# Substitutions in an antibody Fv against a Stenotrophomonas phage tail assembly protein

Target, the phage tail assembly protein: MLRLARTNTVHLPVELRIPTDQPNVFATGTIQCQVKILAREEIKAIQDNPVEDEEYLRKILVSVAGLGDADGKAIEGDAALEEVFNGPFFAFLQPAIIGAYFDQFGRAHVKNSKPSRGR

Starting Fv: VH: QVQLVQSGAEVKKPGSSVKVSCKASGGTLRNPVDSWVRQAPGQGLEYLGWIVPEMGETKYNEKFKGRVTITADKSTSTAYMELSSLRSEDTAVYYCARDNGIALPYSNGGEYWGQGTMVTVSS VL: DVVMTQSPLSLPVTLGQPASISCRSSQSLYHFFADNLLYWFQQRPGQSPRRLIYKAKHRDSGVPDRFSGSGSGTDFTLKISRVEAEDVGVYYCMQSLIFPLTFGQGTKLEIK

The two are predicted to dock like this:
Amino acid sequence: MLRLARTNTVHLPVELRIPTDQPNVFATGTIQCQVKILAREEIKAIQDNPVEDEEYLRKILVSVAGLGDADGKAIEGDAALEEVFNGPFFAFLQPAIIGAYFDQFGRAHVKNSKPSRGR
Amino acid sequence: QVQLVQSGAEVKKPGSSVKVSCKASGGTLRNPVDSWVRQAPGQGLEYLGWIVPEMGETKYNEKFKGRVTITADKSTSTAYMELSSLRSEDTAVYYCARDNGIALPYSNGGEYWGQGTMVTVSS
Amino acid sequence: DVVMTQSPLSLPVTLGQPASISCRSSQSLYHFFADNLLYWFQQRPGQSPRRLIYKAKHRDSGVPDRFSGSGSGTDFTLKISRVEAEDVGVYYCMQSLIFPLTFGQGTKLEIK
């Protein structure tokens, strides 16, 4: 039996590759986001009056876990959201999160194609 | 308003390489994507690939993989497209274009375009 | 690659009359959250392409309101309600849902 979540908030793992101060060395890992699946009326409102991608991300992003500072101390709660929107790595975090969101939840389907089940 | 200025026209021999520059000025694109498109004389538009200058991430059309290299220099707001092993079929006008790229790949819509660079490949 | 098919390829129009250009994709361009990732460009003679319409139906800033886009999924239309002399050029549709980005063949609009 397929069980739906109680709310419109779902789990989104996001893979990251962030440059470091060393040539060709990257900080890699997966952060764990909680995101809203927007309701039909919210999607229609955006489609009728498009917003910039950062504003789209502000509408969907609820929480971020798995970020650490340079010392390895966890960045949590509102501080994690602040890092995504206003931190020095925004140009890496924002595209990764919204791209994962679109890839996982919103893929278009061919009009006459049936989804594959159990594959 | 973002303005894109490309390097001048080039005449090249088969087997050589060409590097076209695209300098951006003005505007407020926070996380731009630089795209490259070409147009052979009398023909349509063909997509080559893109770079996100902030990240250095690239993606290339497989038709050109191995021959196309796209790079960027953030300090000068300049992107470069290099095409190697040139053939006569590579004769075209090469365009750079930019757009806001936060939602890659879904946002490469070509909002701003350079003036184009004619590359002629002849023996 | 997604194939983009435009019709007509040549469109002679009397000045002041409407024009309509069709673009059909080999697969749906609709993304439930990102909308239809379909774009229209105008290329005037000797000039670079200029984006007119993004996400199927939204005019860019500075584009006259005589241009409109419509459609969803696989079938899209660019309309010019009253063609002016400055509208001469080639019109391209483009999709950005599936890499590589691909263009239609172009529609050459001419004043007859």

The site was mostly helical, with a hydrophobic patch around target I43, Y101, F102 and F105 and a polar stretch including Q47, D48, D53 and E54. VL CDR-L1 and VH CDR-H3 met over F102, VL CDR-L2 faced Q47 to P50, and the other VH loops reached F90 to F92.

All structures and binding outcomes here came from computational prediction, and none was measured. Binder residues are marked VH or VL, while unmarked residues belong to the target. Numbering is sequential along each chain. Each mutant was compared with the parent sequence, meaning the best design up to that point.

## 1. VL L97K

VL L97K ranked far worse than the parent sequence. The CDR-L3 leucine had only grazed A108, and the lysine mutant could not be placed reliably on the target. So slight a contact did not explain the size of the loss.

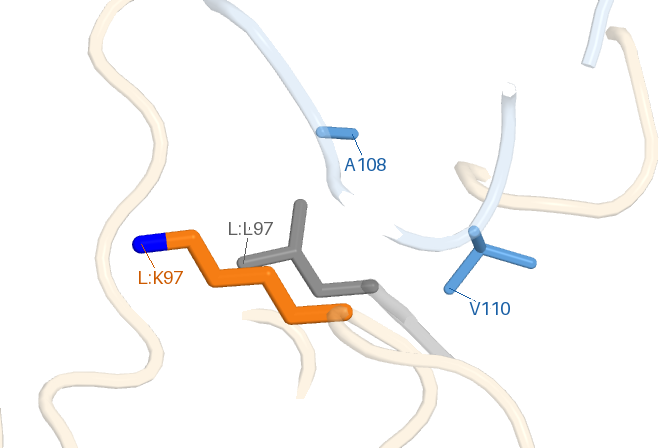
VL L97K near A108 and V110, with the old side chain in gray, the new one in orange and target residues in blue. Only one of the repeated predictions is pictured each time, with dashes for its possible hydrogen bonds; only those that persist from model to model count as bonds in the text.

## 2. VH A103V + VL Y54H

Predicted affinity fell with VH A103V + VL Y54H. In CDR-H3, VH A103 had rested against I98 and F102 while its backbone hydrogen-bonded to D53, and the framework residue VL Y54 had lain against P50. The mutant gave no dependable binding geometry. Crowding by the branched valine or poorer packing on the proline could have been responsible, but neither substitution was tested alone.

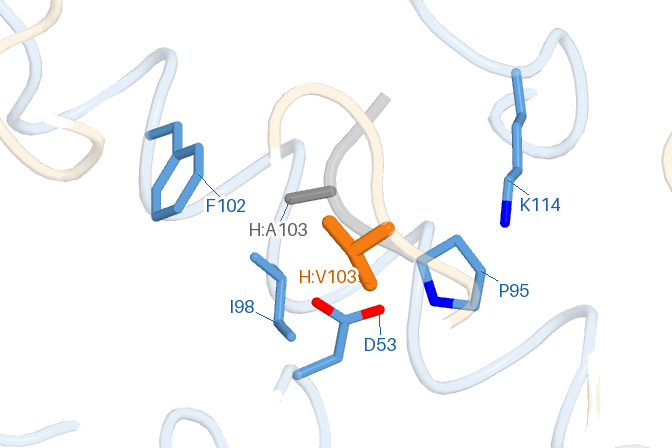
VH A103V with target D53, P95, I98 and F102.

## 3. VL Y30G

VL Y30G was predicted to weaken binding greatly. The CDR-L1 tyrosine had hydrogen-bonded to Q47, and with glycine the placement of the Fv became uncertain. Removing the side chain probably cost that bond and may also have loosened the loop.

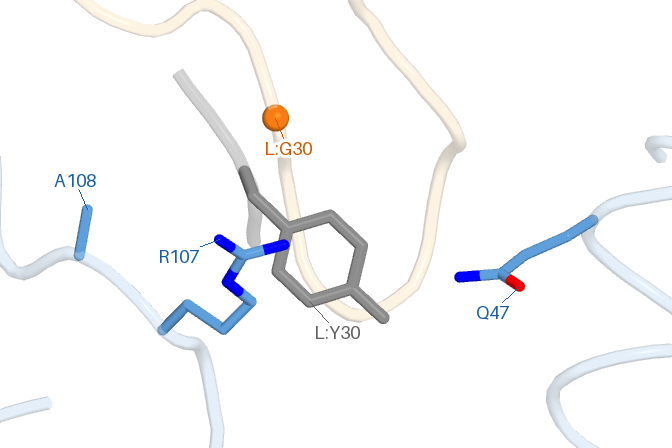
VL Y30G with target Q47, R107 and A108.

## 4. VL F32T

VL F32T ranked better and became the parent sequence. The phenylalanine in CDR-L1 had contacted I43 and G106, with a main-chain hydrogen bond to the G106 backbone. Threonine instead bonded to the R107 backbone and, through its own backbone, to Q47.

Elsewhere, VH W50 gained a hydrogen bond to N112, VH E57 met K114 and VH I102 met P95, while VH Y106 lost its bond to D103. A small polar residue seemed to suit this stretch of exposed target backbone better than an aromatic ring.

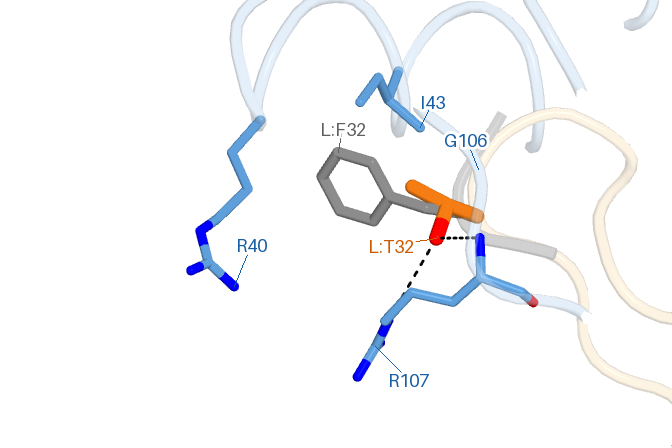
VL F32T with target I43, G106 and R107.

## 5. VL H31Y

With VL H31Y, predicted affinity fell sharply. The CDR-L1 histidine had sat against F102 and A108. No trustworthy complex emerged for the tyrosine, so a poor fit of the larger ring remained only an inference.

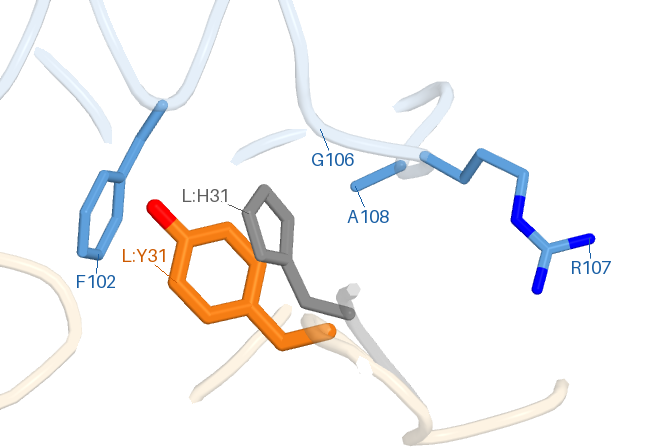
VL H31Y laid onto the pose of the parent sequence, with target F102, G106, R107 and A108.

## 6. VL A34L + VL D35G

The pair VL A34L + VL D35G was predicted to strengthen binding and was carried forward. In CDR-L1, leucine packed against F102, which alanine had scarcely reached, while glycine gave up most of the aspartate's contact with Q47. VL K57 came close to the similarly charged K44, and VH E57 left K114.

Better hydrophobic cover of F102 was a plausible cause, as was removing an acid near D48. The two contributions could not be separated.

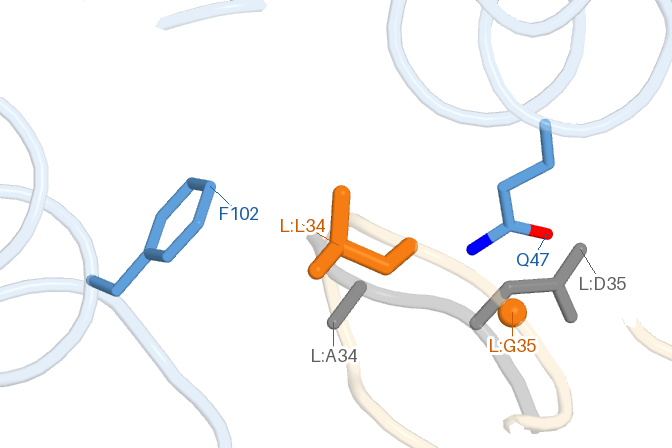
VL A34L + VL D35G with target Q47 and F102.

## 7. VL F33W

VL F33W ranked far worse. At this CDR-L1 position, tryptophan touched the same residues as phenylalanine: I43, Y56, Y101, F102, F105 and G106. However, VH M55 lost A91, VH I102 lost P95, and VL T32 lost its bond to the R107 backbone, although VH Y106 and VL L97 picked up V110. The hydrophobic patch may have accommodated the bulkier indole only at the expense of the surrounding fit.

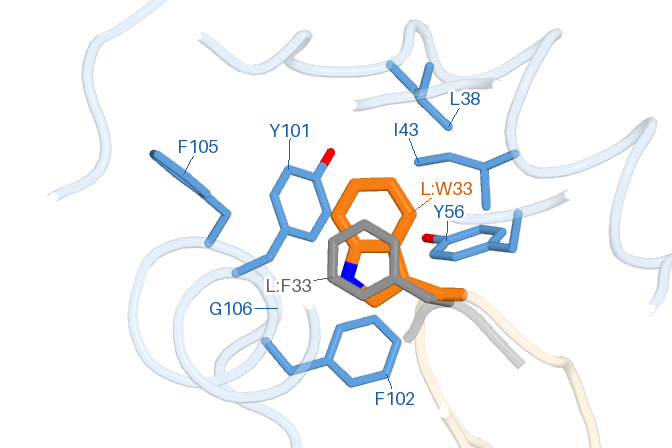
VL F33W with target I43, Y56, Y101, F102, F105 and G106.

## 8. VH I102S

VH I102S left predicted affinity about level and was not kept. The CDR-H3 isoleucine had contacted D53, Q94 and P95 and made a backbone hydrogen bond to D53, whereas serine merely brushed D53. VH N31 gained contact with A91, and VL T32 lost its bond to the R107 backbone. The isoleucine's packing apparently contributed less than its extent suggested.

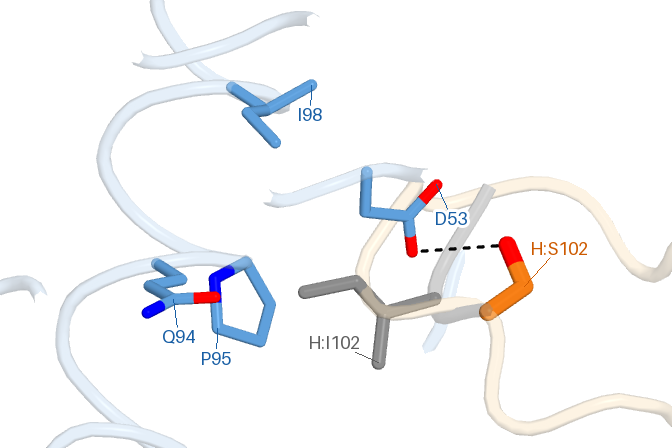
VH I102S with target D53, Q94, P95 and I98.

## 9. VL H31Y

VL H31Y, now made in the parent sequence carrying VL A34L + VL D35G, ranked far worse. Histidine had packed against F102. Tyrosine kept that contact, hydrogen-bonded to the F102 backbone and reached G106, R107 and A108, but the Fv shifted and VL T32 lost its backbone bond to Q47. The larger ring seemed to gain its contacts by displacing the loop.

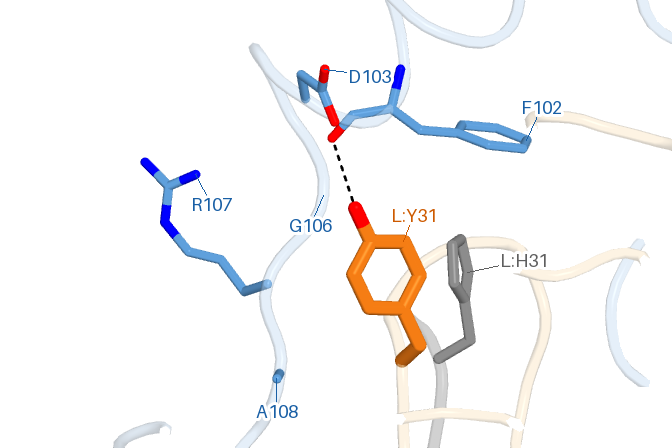
VL H31Y with target F102, G106, R107 and A108.

## 10. VL G35R

VL G35R brought a large fall in predicted affinity. Where glycine had hardly touched Q47, arginine packed against it, hydrogen-bonded to it and formed a salt bridge with D48, but it also lay near the positive K44.

The Fv moved, and VH R30 lost F90 while VL T32 lost its bond to the R107 backbone. VH Y106 and VL H31 gained hydrogen bonds, and VL K57 drew away from K44. The arginine's bulk and its repulsion from K44 may have outweighed these gains.

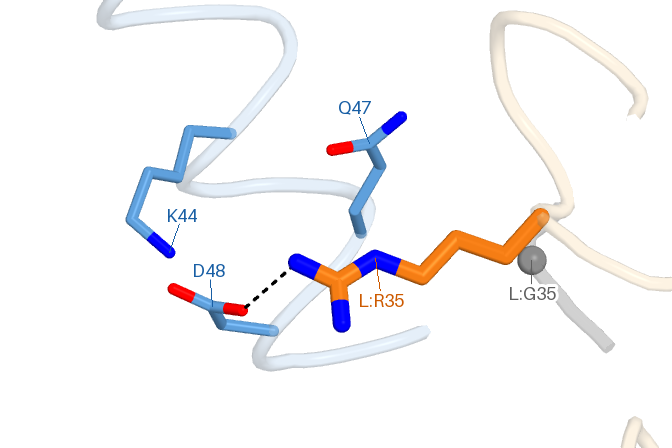
VL G35R with target K44, Q47 and D48.

## 11. VL H58Y

VL H58Y was predicted to weaken binding. The CDR-L2 histidine had bonded to the Q47 backbone and rested on D48 and P50. Tyrosine kept the Q47 bond and added hydrogen bonds to D48, but lost P50. Across the interface, VH I102 no longer packed against D53, Q94 or P95. Since trimming that isoleucine had been tolerated, these changes offered only a partial explanation.

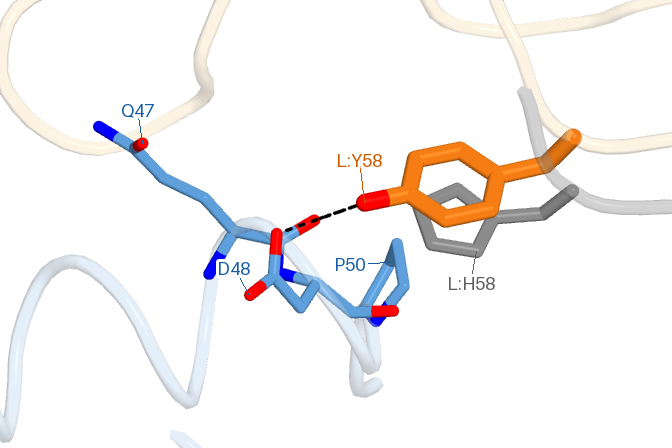
VL H58Y with target Q47, D48 and P50.

## 12. VL I98E

Predicted affinity rose with VL I98E, which joined the parent sequence. The CDR-L3 isoleucine had made no lasting contact, whereas glutamate formed a salt bridge with R107. As the Fv repositioned, VH Y106 hydrogen-bonded to D103 and R107, and VH I102 reached target I98. VH M55 lost A91, and VL T32 lost its bond to the R107 backbone. Giving the arginine a complementary charge from an unused position probably drove the gain.

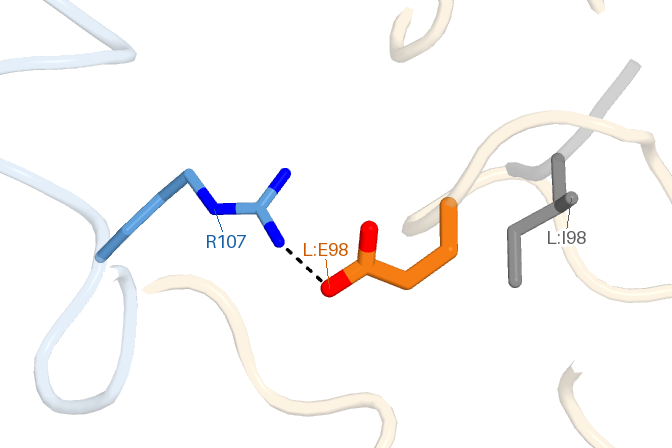
VL I98E with target R107.

## 13. VH Y106K

The VH Y106K mutant ranked far worse. The CDR-H3 tyrosine had lain against F102 and R107 and hydrogen-bonded to D103 and R107. Lysine found no stable partner, the binding geometry changed, and VH I102 lost much of its packing. Losing the ring and hydroxyl likely mattered, and a positive charge near R107 may have added to the cost.

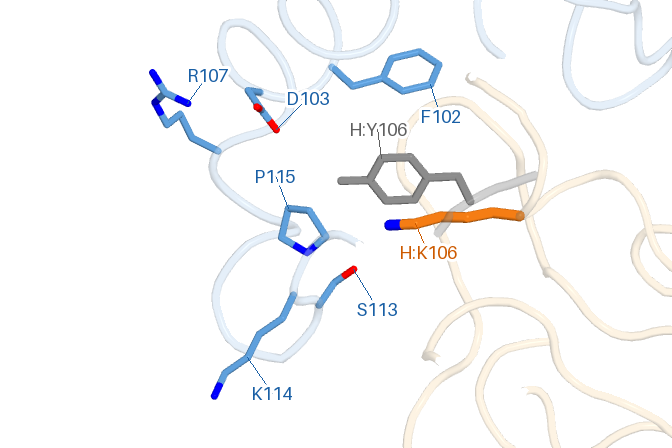
VH Y106K with target F102, D103 and R107.

## 14. VL F33L + VL K55I

Together, VL F33L + VL K55I were predicted to weaken binding severely. Leucine retained I43, Y101, F102 and F105 but missed Y56 and G106. In CDR-L2, isoleucine packed against P50, which lysine had only skimmed. The Fv shifted, and VH Y106 lost its bonds to D103 and R107. An underfilled hydrophobic patch was a reasonable reading, although VL K55I could have shared the blame.

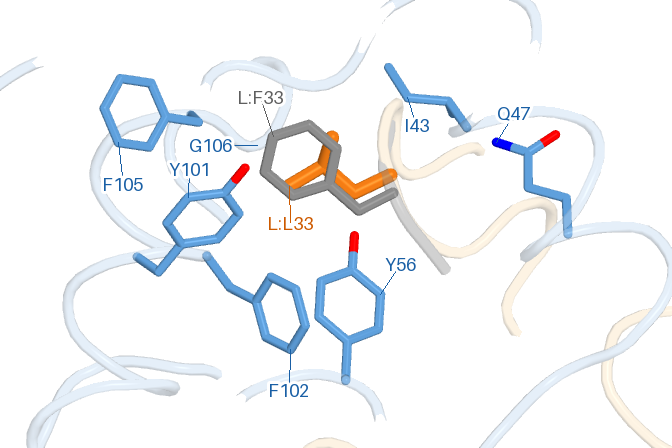
VL F33L with target I43, Y56, Y101, F102, F105 and G106.

## 15. VH I102N + VL T32F

VH I102N + VL T32F ranked worse. Asparagine kept only marginal contact with D53 and P95, where isoleucine had spanned D53, E54, Q94, P95 and I98. The restored phenylalanine regained I43 and kept the backbone bond to Q47, but lacked threonine's hydrogen bonds to the G106 backbone.

In the altered pose, VH A103 left F102 and VH Y106 lost its hydrogen bonds. Mutants 4 and 8 pointed to VL T32F as the likelier cause, though asparagine was never tested alone.

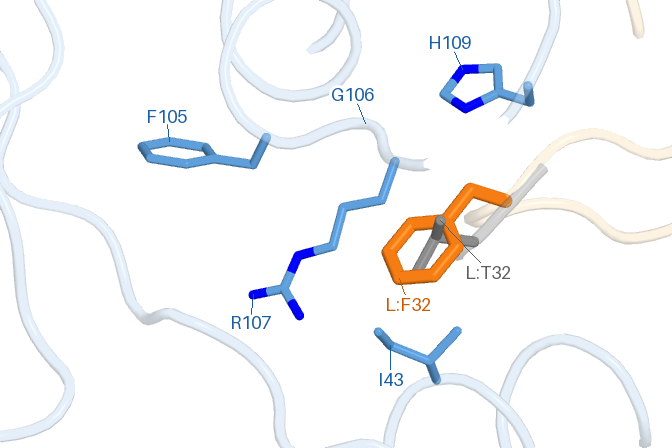
VL T32F with target I43, F105, G106 and R107.

## 16. VL K57S

After VL K57S, predicted affinity fell steeply. The CDR-L2 lysine had formed a salt bridge with D48 despite lying near K44, and serine made no persistent contact. VH I102 also lost packing against D53 and I98, while VH R30 gained some against E54. The salt bridge appeared to be worth more than relief from the neighbouring positive charge.

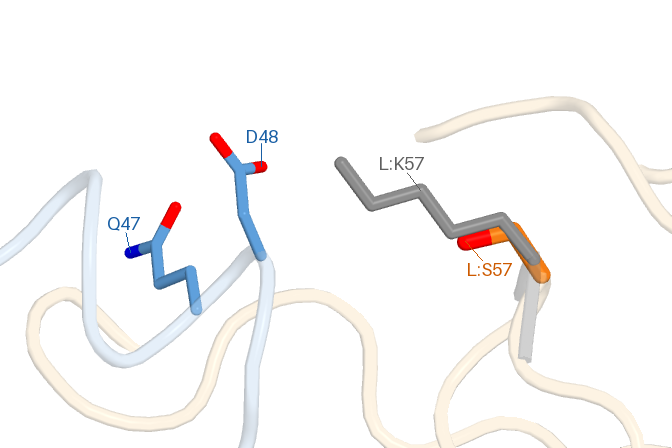
VL K57S with target Q47 and D48.

## 17. VL H31N

VL H31N ranked far worse than the parent sequence. Histidine had hydrogen-bonded to the F102 backbone and packed against F102 and G106, while asparagine only grazed Q47 and R107. The Fv moved, VL T32 lost a bond to the G106 backbone, and VH Y106 lost its packing on R107. Taken with the tyrosine mutants, this suggested a need for histidine's particular size and polar ring.

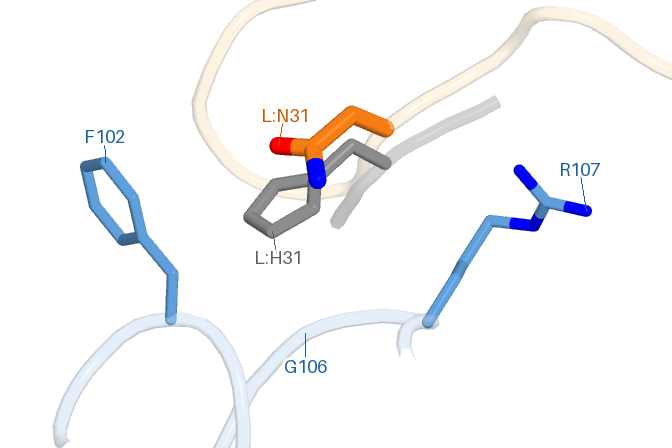
VL H31N with target F102, G106 and R107.

## The final design and what the target favored

The best design was mutant 12, carrying VL F32T + VL A34L + VL D35G + VL I98E. It ranked far better than the starting Fv, and its interface was predicted with confidence.

Final Fv: VH: QVQLVQSGAEVKKPGSSVKVSCKASGGTLRNPVDSWVRQAPGQGLEYLGWIVPEMGETKYNEKFKGRVTITADKSTSTAYMELSSLRSEDTAVYYCARDNGIALPYSNGGEYWGQGTMVTVSS VL: DVVMTQSPLSLPVTLGQPASISCRSSQSLYHTFLGNLLYWFQQRPGQSPRRLIYKAKHRDSGVPDRFSGSGSGTDFTLKISRVEAEDVGVYYCMQSLEFPLTFGQGTKLEIK

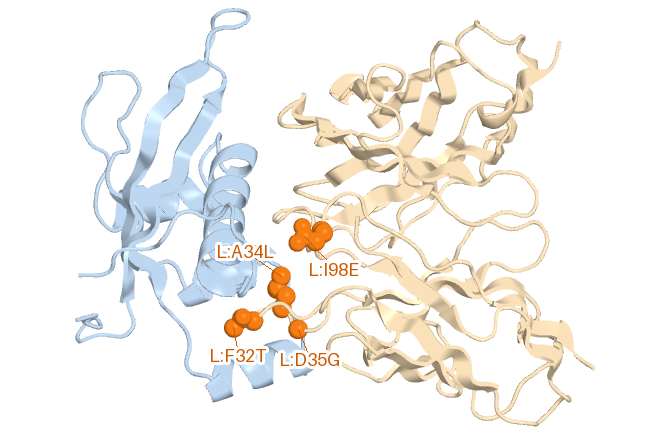
The whole final complex, with the target in pale blue, the binder in pale orange and the side chains that differ from the start as orange spheres.

The predictions favored closely sized side chains around target F102. Phenylalanine at VL 33 covered the hydrophobic patch, histidine at VL 31 combined packing with a backbone hydrogen bond, and tyrosine at VH 106 linked F102, D103 and R107. Nearby, they preferred tyrosine at VL 30 facing Q47, a small polar threonine at VL 32, and leucine with glycine, as a pair, at VL 34 and 35.

Around this core, they favored complementary charges, with lysine at VL 57 for D48 and glutamate at VL 98 for R107. Histidine at VL 58 was preferred to tyrosine, while VH 102 tolerated serine despite the lost packing.

The predictions argued against larger rings at VL 31 and 33, against shrinking VL 30 or 31, and against new positive charges at VL 35, VL 97 or VH 106. Extra local contacts were not enough when they appeared to disturb the fit of the surrounding loops.